# Nanobody design against a DUF1203 domain-containing protein

The target is a DUF1203 domain-containing protein from Actinomycetes.

Target sequence: MDVRAVPAEVLAGLRRADDAGRARAAETTEAGGHPLRCCLTRARPGDRIVLLSYAPLLRWAAETGCDPGPYLETGPVFVHAEPCAGHPGGWPAGFHGGHRVLRAYSADGRILGGRIGEPEELPLIAAELLADPANAVLHVRAVEYGCFLHEVRRA

Starting nanobody, numbered sequentially: EVQLQASGGGLVQAGGSLRLSCAASGSDFTLAVGAWYRQSPGKERELVAKSALDVTKYADSVKGRFTISNDAAKNTVDLQMNSLKPEDTAVYYCNAEVYLDRGRYTEKVDVWGQGTQVTVSS

The two are predicted to dock like this:
Amino acid sequence: MDVRAVPAEVLAGLRRADDAGRARAAETTEAGGHPLRCCLTRARPGDRIVLLSYAPLLRWAAETGCDPGPYLETGPVFVHAEPCAGHPGGWPAGFHGGHRVLRAYSADGRILGGRIGEPEELPLIAAELLADPANAVLHVRAVEYGCFLHEVRRA
Amino acid sequence: EVQLQASGGGLVQAGGSLRLSCAASGSDFTLAVGAWYRQSPGKERELVAKSALDVTKYADSVKGRFTISNDAAKNTVDLQMNSLKPEDTAVYYCNAEVYLDRGRYTEKVDVWGQGTQVTVSS
Repeated sequence: MDVRAVPAEVLAGLRRADDAGRARAAETTEAGGHPLRCCLTRARPGDRIVLLSYAPLLRWAAETGCDPGPYLETGPVFVHAEPCAGHPGGWPAGFHGGHRVLRAYSADGRILGGRIGEPEELPLIAAELLADPANAVLHVRAVEYGCFLHEVRRA
Repeated sequence: EVQLQASGGGLVQAGGSLRLSCAASGSDFTLAVGAWYRQSPGKERELVAKSALDVTKYADSVKGRFTISNDAAKNTVDLQMNSLKPEDTAVYYCNAEVYLDRGRYTEKVDVWGQGTQVTVSS
């Protein structure tokens, strides 16, 4: 499986103007703890971070030529304010602090369903979902707030 | 339709090894998820091992001793059982989730093989 953070080249564009067309101001976090989608780590106290509007299916559409239509979602993601090392691959240790939904999408960007799991269950649930050829990409999302965290794809 | 054929069971002494094989046959299917279950007398059927893509899950009682392997090219789900113990004595069942190509859609089907007896003597 291919567990993906938001790519550095996409982030460079988002830092100039996010998916709502806004330039967002960076801030220094005092407490840390924010889930950072650039590297799939938790912010440390003193990190410079920014909250961006992000639509993951825009990138899927650019890659595949599909039109997600009304399934196109935009929502908040925290990232480092400056470029970082990114995510080296694999399930991010310590990033998922609670249960998540794995939402499945078709190649055309249509929602096909989803499953909820605890952090230790997520790799198997993702593999089971991606074993279905109808599921082209998964979005891992927070449950209570629904925010996008990262993609999972077949390798 | 898809059928599963299990083989490789038998009698073995404690500390020994067995390899169970499960072959899927049929037309126009994709083997997606493979699993082995077992049932001892007086107990409910329990998951032994499951494999989907590059992810495996094992029952705690068999971790480090059993290895599940899924070969999509051969449509097989095998269970290598090492360091066998008398408590591993059970009827073993293979299970698969397969996707059938129905033209306009895929159909998920859950298929079970016949049981194969594994007996581990002390």

All structures and binding effects here are computed predictions, not experimental findings.

## 1. A32S + V33L + V55D

In the nanobody's CDR1, Ala32 rests on target Ala131, which Val33 only grazes. In CDR2, Val55 lies against target Pro123, Leu124 and Ala127. For this mutant, predicted binding weakens sharply from the starting design, our first reference. No reliable pose emerges. Placing a charge on that nonpolar helical patch may be costly, though any of the mutations could contribute.

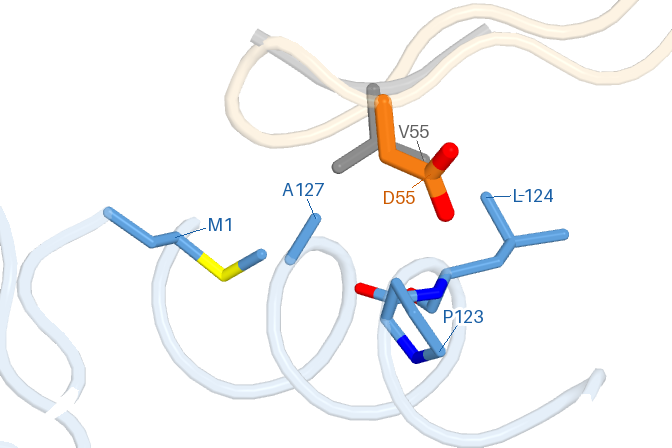
V55D overlaid on the reference pose near target Pro123, Leu124 and Ala127, with the old side chain gray, the new one orange and the target blue. These views use one predicted model apiece and draw its polar contacts as dashes; the text follows the consensus of the predictions, so the two can differ.

## 2. A52F + V55I + Y99L

Binder Ala52 in CDR2 meets target Ala127 and Glu128, Val55 covers the nonpolar patch, and Tyr99 in CDR3 lies on the target's Asp132–Pro133 loop. According to the prediction, this mutant binds far worse than the reference. Its placement is uncertain, but phenylalanine may be too bulky for alanine's space.

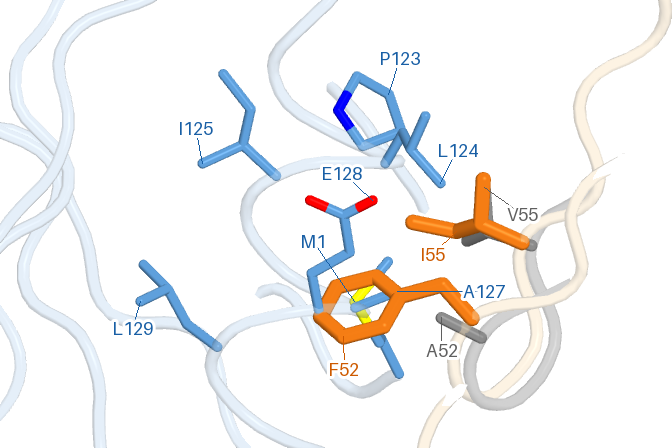
V55I + A52F overlaid on the reference pose near target Pro123, Leu124, Ala127 and Glu128.

## 3. L53I + V55L + Y99K

Binder Leu53 in CDR2 touches target Ala127, Leu130 and Ala131, while Val55 and Tyr99 hold the helical patch and loop. We'd expect much weaker binding than the reference's. With no dependable pose, the effect of reshaping two aliphatic side chains cannot be separated from that of losing the ring.

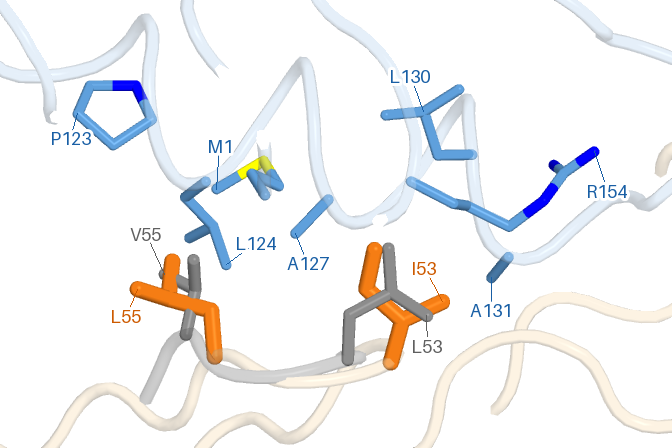
L53I + V55L near target Pro123, Leu124, Ala127, Leu130 and Ala131.

## 4. A52S + L53I + D54E

Binder Ala52 and Leu53 sit against the target helix, and neighboring Asp54 hydrogen-bonds to the backbone of target Met1. Predicted binding falls far below the reference's. The model finds no convincing pose, suggesting that this stretch of CDR2 is sensitive even to conservative changes in combination.

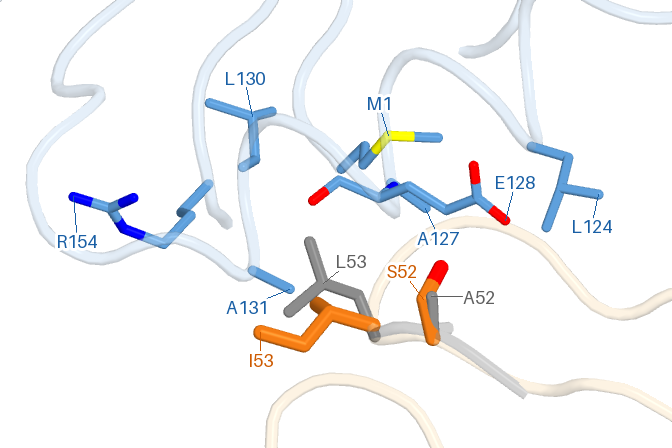
L53I + A52S overlaid on the reference pose near target Ala127, Glu128, Leu130 and Ala131.

## 5. V98F + D101R + R102T

These CDR3 residues make no lasting contact with the target. According to the prediction, the mutant binds about as well as the reference, which stays in place. The new side chains also stay clear of the target, probably explaining why such different sizes and charges are tolerated.

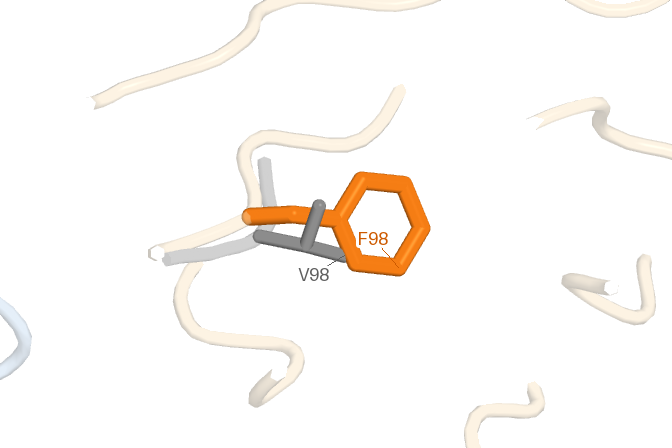
V98F, with no target residue near enough to draw.

## 6. D28N + T56S + L100I

Binder Asp28, Thr56 and Leu100, one in each CDR, have no persistent target contacts. We'd expect this mutant to bind more strongly than the reference, and it becomes the new reference. The replacements make no steady contacts either, so the interface does not explain the gain or single out a mutation.

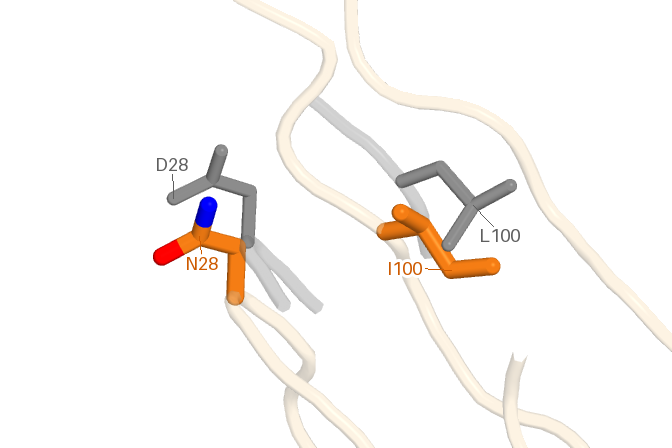
D28N + L100I, with no target residue within drawing range.

## 7. A32G

Binder Ala32 sets its methyl group against target Ala131. Predicted binding grows stronger, and A32G is carried forward into the reference. Gly32 only brushes Ala131, so added contact here is not the reason. Removing the methyl may relieve crowding or let CDR1 settle more comfortably.

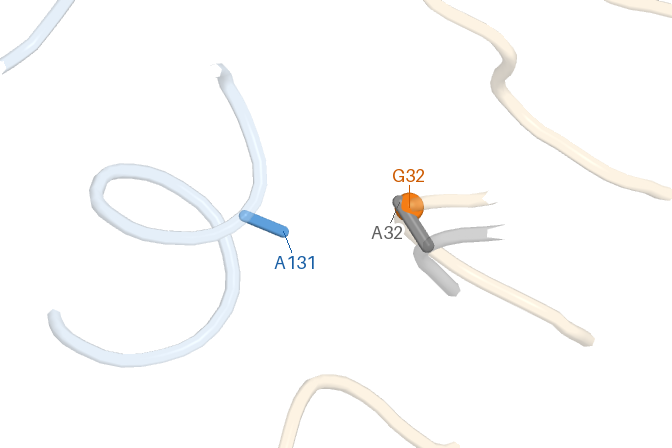
A32G beside target Ala131.

## 8. E97V + T106I + V109A

Of these CDR3 residues, only Thr106 reaches the target, skimming Pro133. According to the prediction, the mutant binds better than the reference, and all three mutations are kept. Ile106 touches Pro133 just as lightly, while Val97 and Ala109 form no stable contacts, leaving the improvement unexplained.

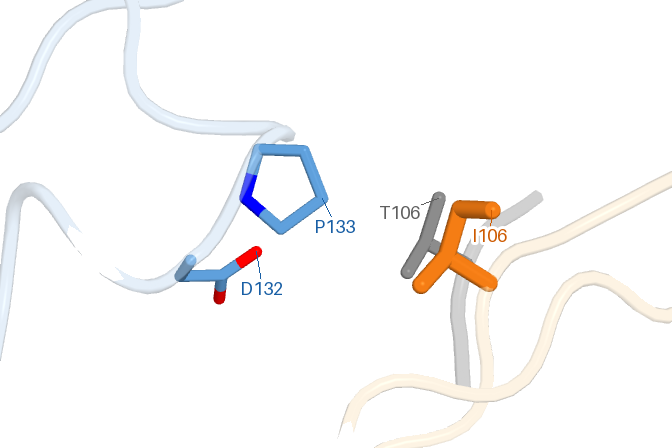
T106I near target Asp132 and Pro133.

## 9. L53I + V55I + K57R

In the reference, binder Leu53 touches target Ala127 and Leu130, Val55 covers Pro123, Leu124 and Ala127, and Lys57 leans on Leu124. We'd expect weaker binding from this mutant, so the reference stands. Every one of those contacts survives, and Ile55 also reaches target Met1. Precise shape may matter more than extra contact, though the responsible mutation is unknown.

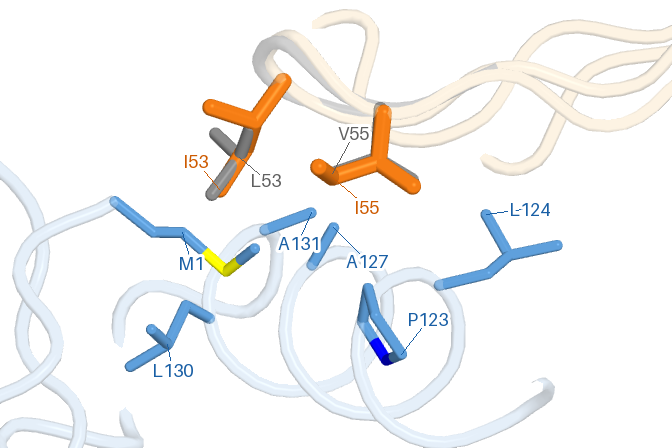
V55I + L53I near target Met1, Pro123, Leu124, Ala127 and Leu130.

## 10. A52S

Binder Ala52 fits against target Ala127 and Glu128. Predicted binding weakens relative to the reference. Ser52 keeps both contacts and adds a hydrogen bond to the Ala127 backbone. That bond may not repay the cost of stripping water from a hydroxyl, suggesting that this site suits a small nonpolar group.

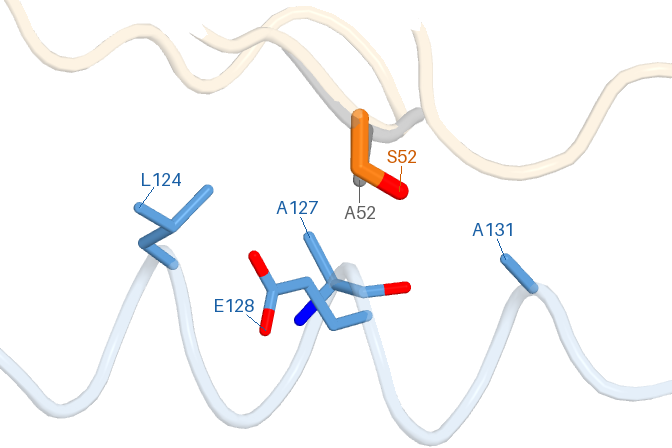
A52S near target Leu124, Ala127, Glu128 and Ala131.

## 11. V55H + Y99L + I106L

Binder Val55 occupies the helical patch, Tyr99 now spans target Ala131, Asp132 and Pro133, and Ile106 grazes Pro133. According to the prediction, this mutant binds much worse than the reference.

His55 adds target Met1, Leu106 presses closer to Pro133, and Leu99 loses Ala131. Elsewhere, binder Leu53 regains Ala131 and Lys108 forms a salt bridge with target Asp132. These gains probably cannot offset losing the aromatic ring, placing polar histidine on a nonpolar patch, or both.

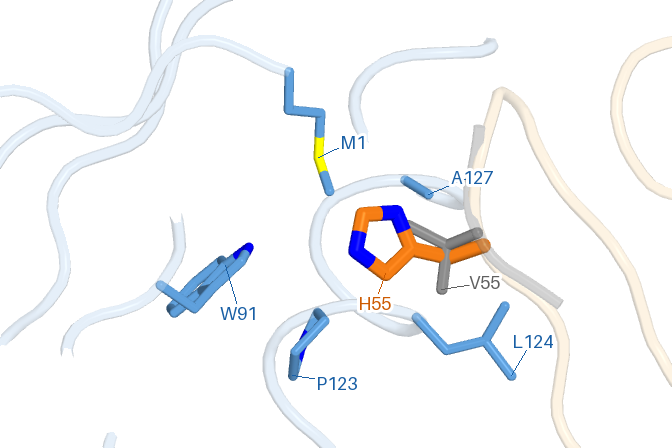
V55H near target Met1, Pro123, Leu124 and Ala127.

## 12. D54Y + K57L + Y99N

Binder Asp54 bonds to the target's Met1 backbone, Lys57 touches target Leu124, and Tyr99 covers Ala131 through Pro133. We'd expect binding far weaker than the reference's. No trustworthy pose results. Removing the carboxylate and the broad ring together could loosen both CDR2 and CDR3.

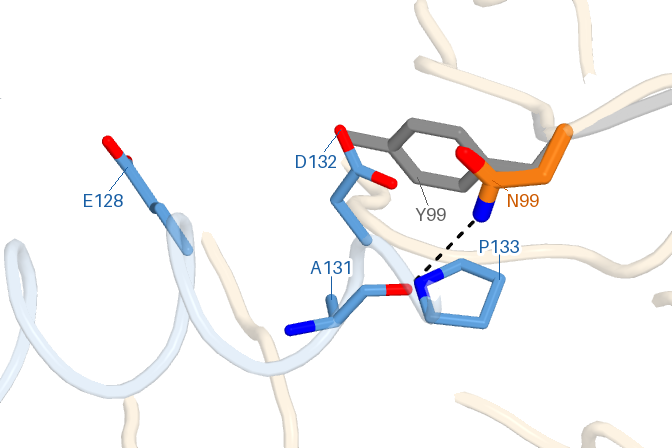
Y99N near target Glu128, Ala131, Asp132 and Pro133.

## 13. G32L + D54R + Y99K

Binder Gly32 brushes target Ala131, Asp54 holds the Met1 backbone, and Tyr99 lies across the end of the helix and the loop. Predicted binding drops steeply from the reference.

Leu32 contacts target Ala131 and Asp132, but Arg54 loses the hydrogen bond. Lys99 gives up Ala131 and Pro133 while forming a salt bridge with Asp132. The binder's Leu53 and Lys108 gain the same contacts as in mutant 11. Crowding, the missing bond and the missing ring are all plausible causes.

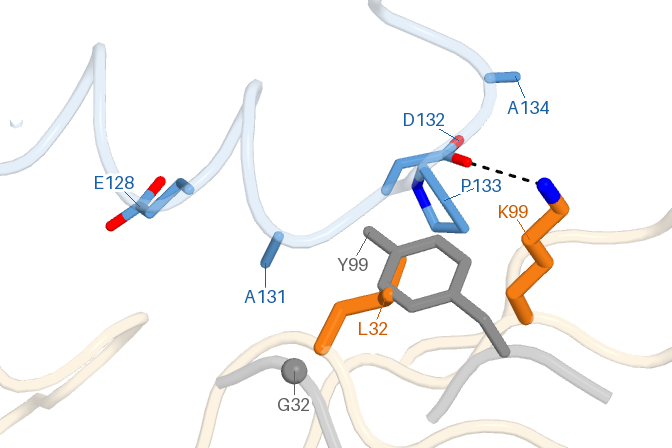
Y99K + G32L near target Ala131, Asp132 and Pro133.

## 14. Y99R

Binder Tyr99, lying on target Ala131, Asp132 and Pro133, changes alone here. According to the prediction, the mutant binds far worse than the reference.

Arg99 keeps Asp132 and Pro133 and forms a salt bridge with Asp132, but loses Ala131. The extra contacts from binder Leu53 and Lys108 appear again. Aromatic rings pack well against proline, and charge pairing seems a poor substitute. This fits the large predicted losses in every mutant lacking Tyr99.

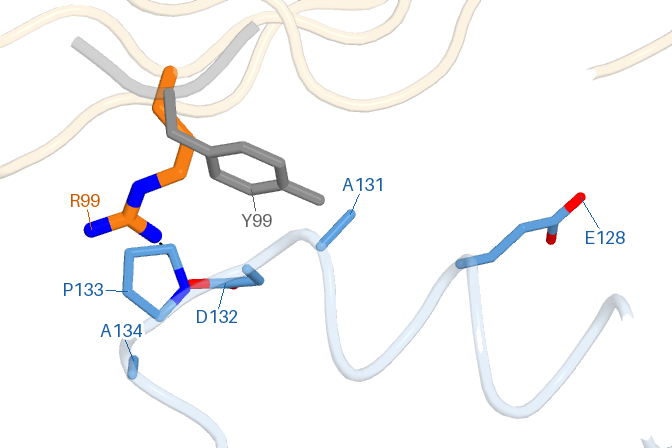
Y99R near target Ala131, Asp132 and Pro133.

## 15. A52H + L53N + Y99L

Binder Ala52 touches target Ala127 and Glu128, Leu53 meets Ala127 and Leu130, and Tyr99 covers the loop. We'd expect much weaker binding than the reference's. The pose is unresolved. Added bulk at 52 and polarity at 53 plausibly compound the loss of tyrosine.

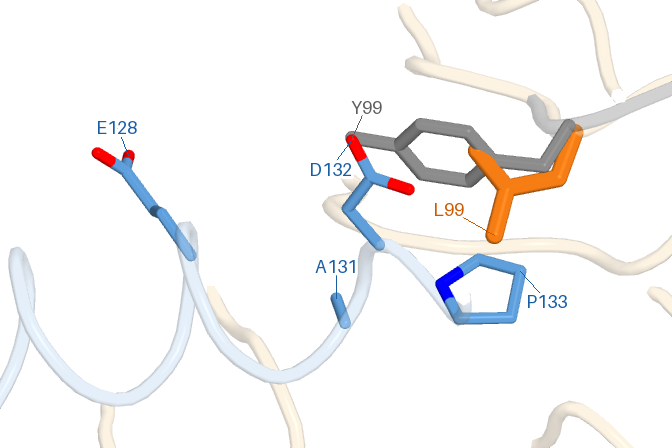
Y99L overlaid on the reference pose near target Ala131, Asp132 and Pro133.

## What the target wants from a binder

The best design is mutant 8, carrying D28N + A32G + T56S + E97V + L100I + T106I + V109A. It is predicted to bind far better than the start, with moderate confidence in the modelled interface.

Final sequence: EVQLQASGGGLVQAGGSLRLSCAASGSNFTLGVGAWYRQSPGKERELVAKSALDVSKYADSVKGRFTISNDAAKNTVDLQMNSLKPEDTAVYYCNAVVYIDRGRYIEKADVWGQGTQVTVSS

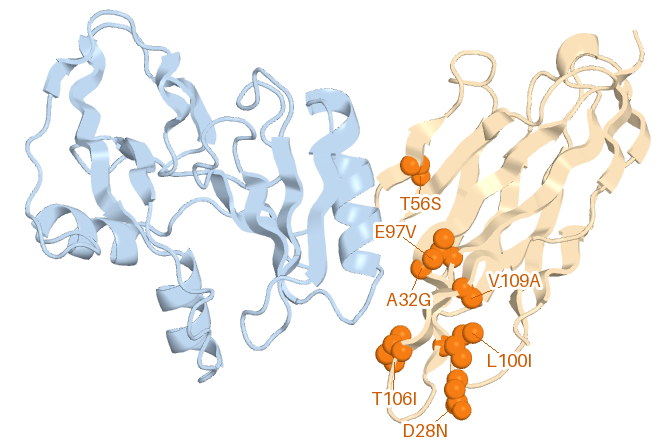
The final complex, with the target pale blue, the binder pale orange and the side chains that differ from the start as orange spheres.

The predictions favor keeping the nanobody's original contacts along the target's Pro123–Ala131 helix and the following loop. Single mutations give the clearest guidance: tyrosine over arginine at binder position 99, alanine over serine at 52, and glycine over alanine at 32.

Evidence from combined mutations is less specific, but favors retaining nonpolar Leu53 and Val55 against the helix, Asp54 for the target's Met1 backbone, and Lys57 beside target Leu124. Binder Lys50, never mutated, also touches Leu124 and forms a salt bridge with target Glu128, which binder Val33 contacts in the final design.

The predictions argue against bulk at 32 or 52, polar groups on the nonpolar helical face, and trading the Tyr99 ring for a salt bridge. They favor exploring positions with little or no target contact, where all the retained mutations now sit.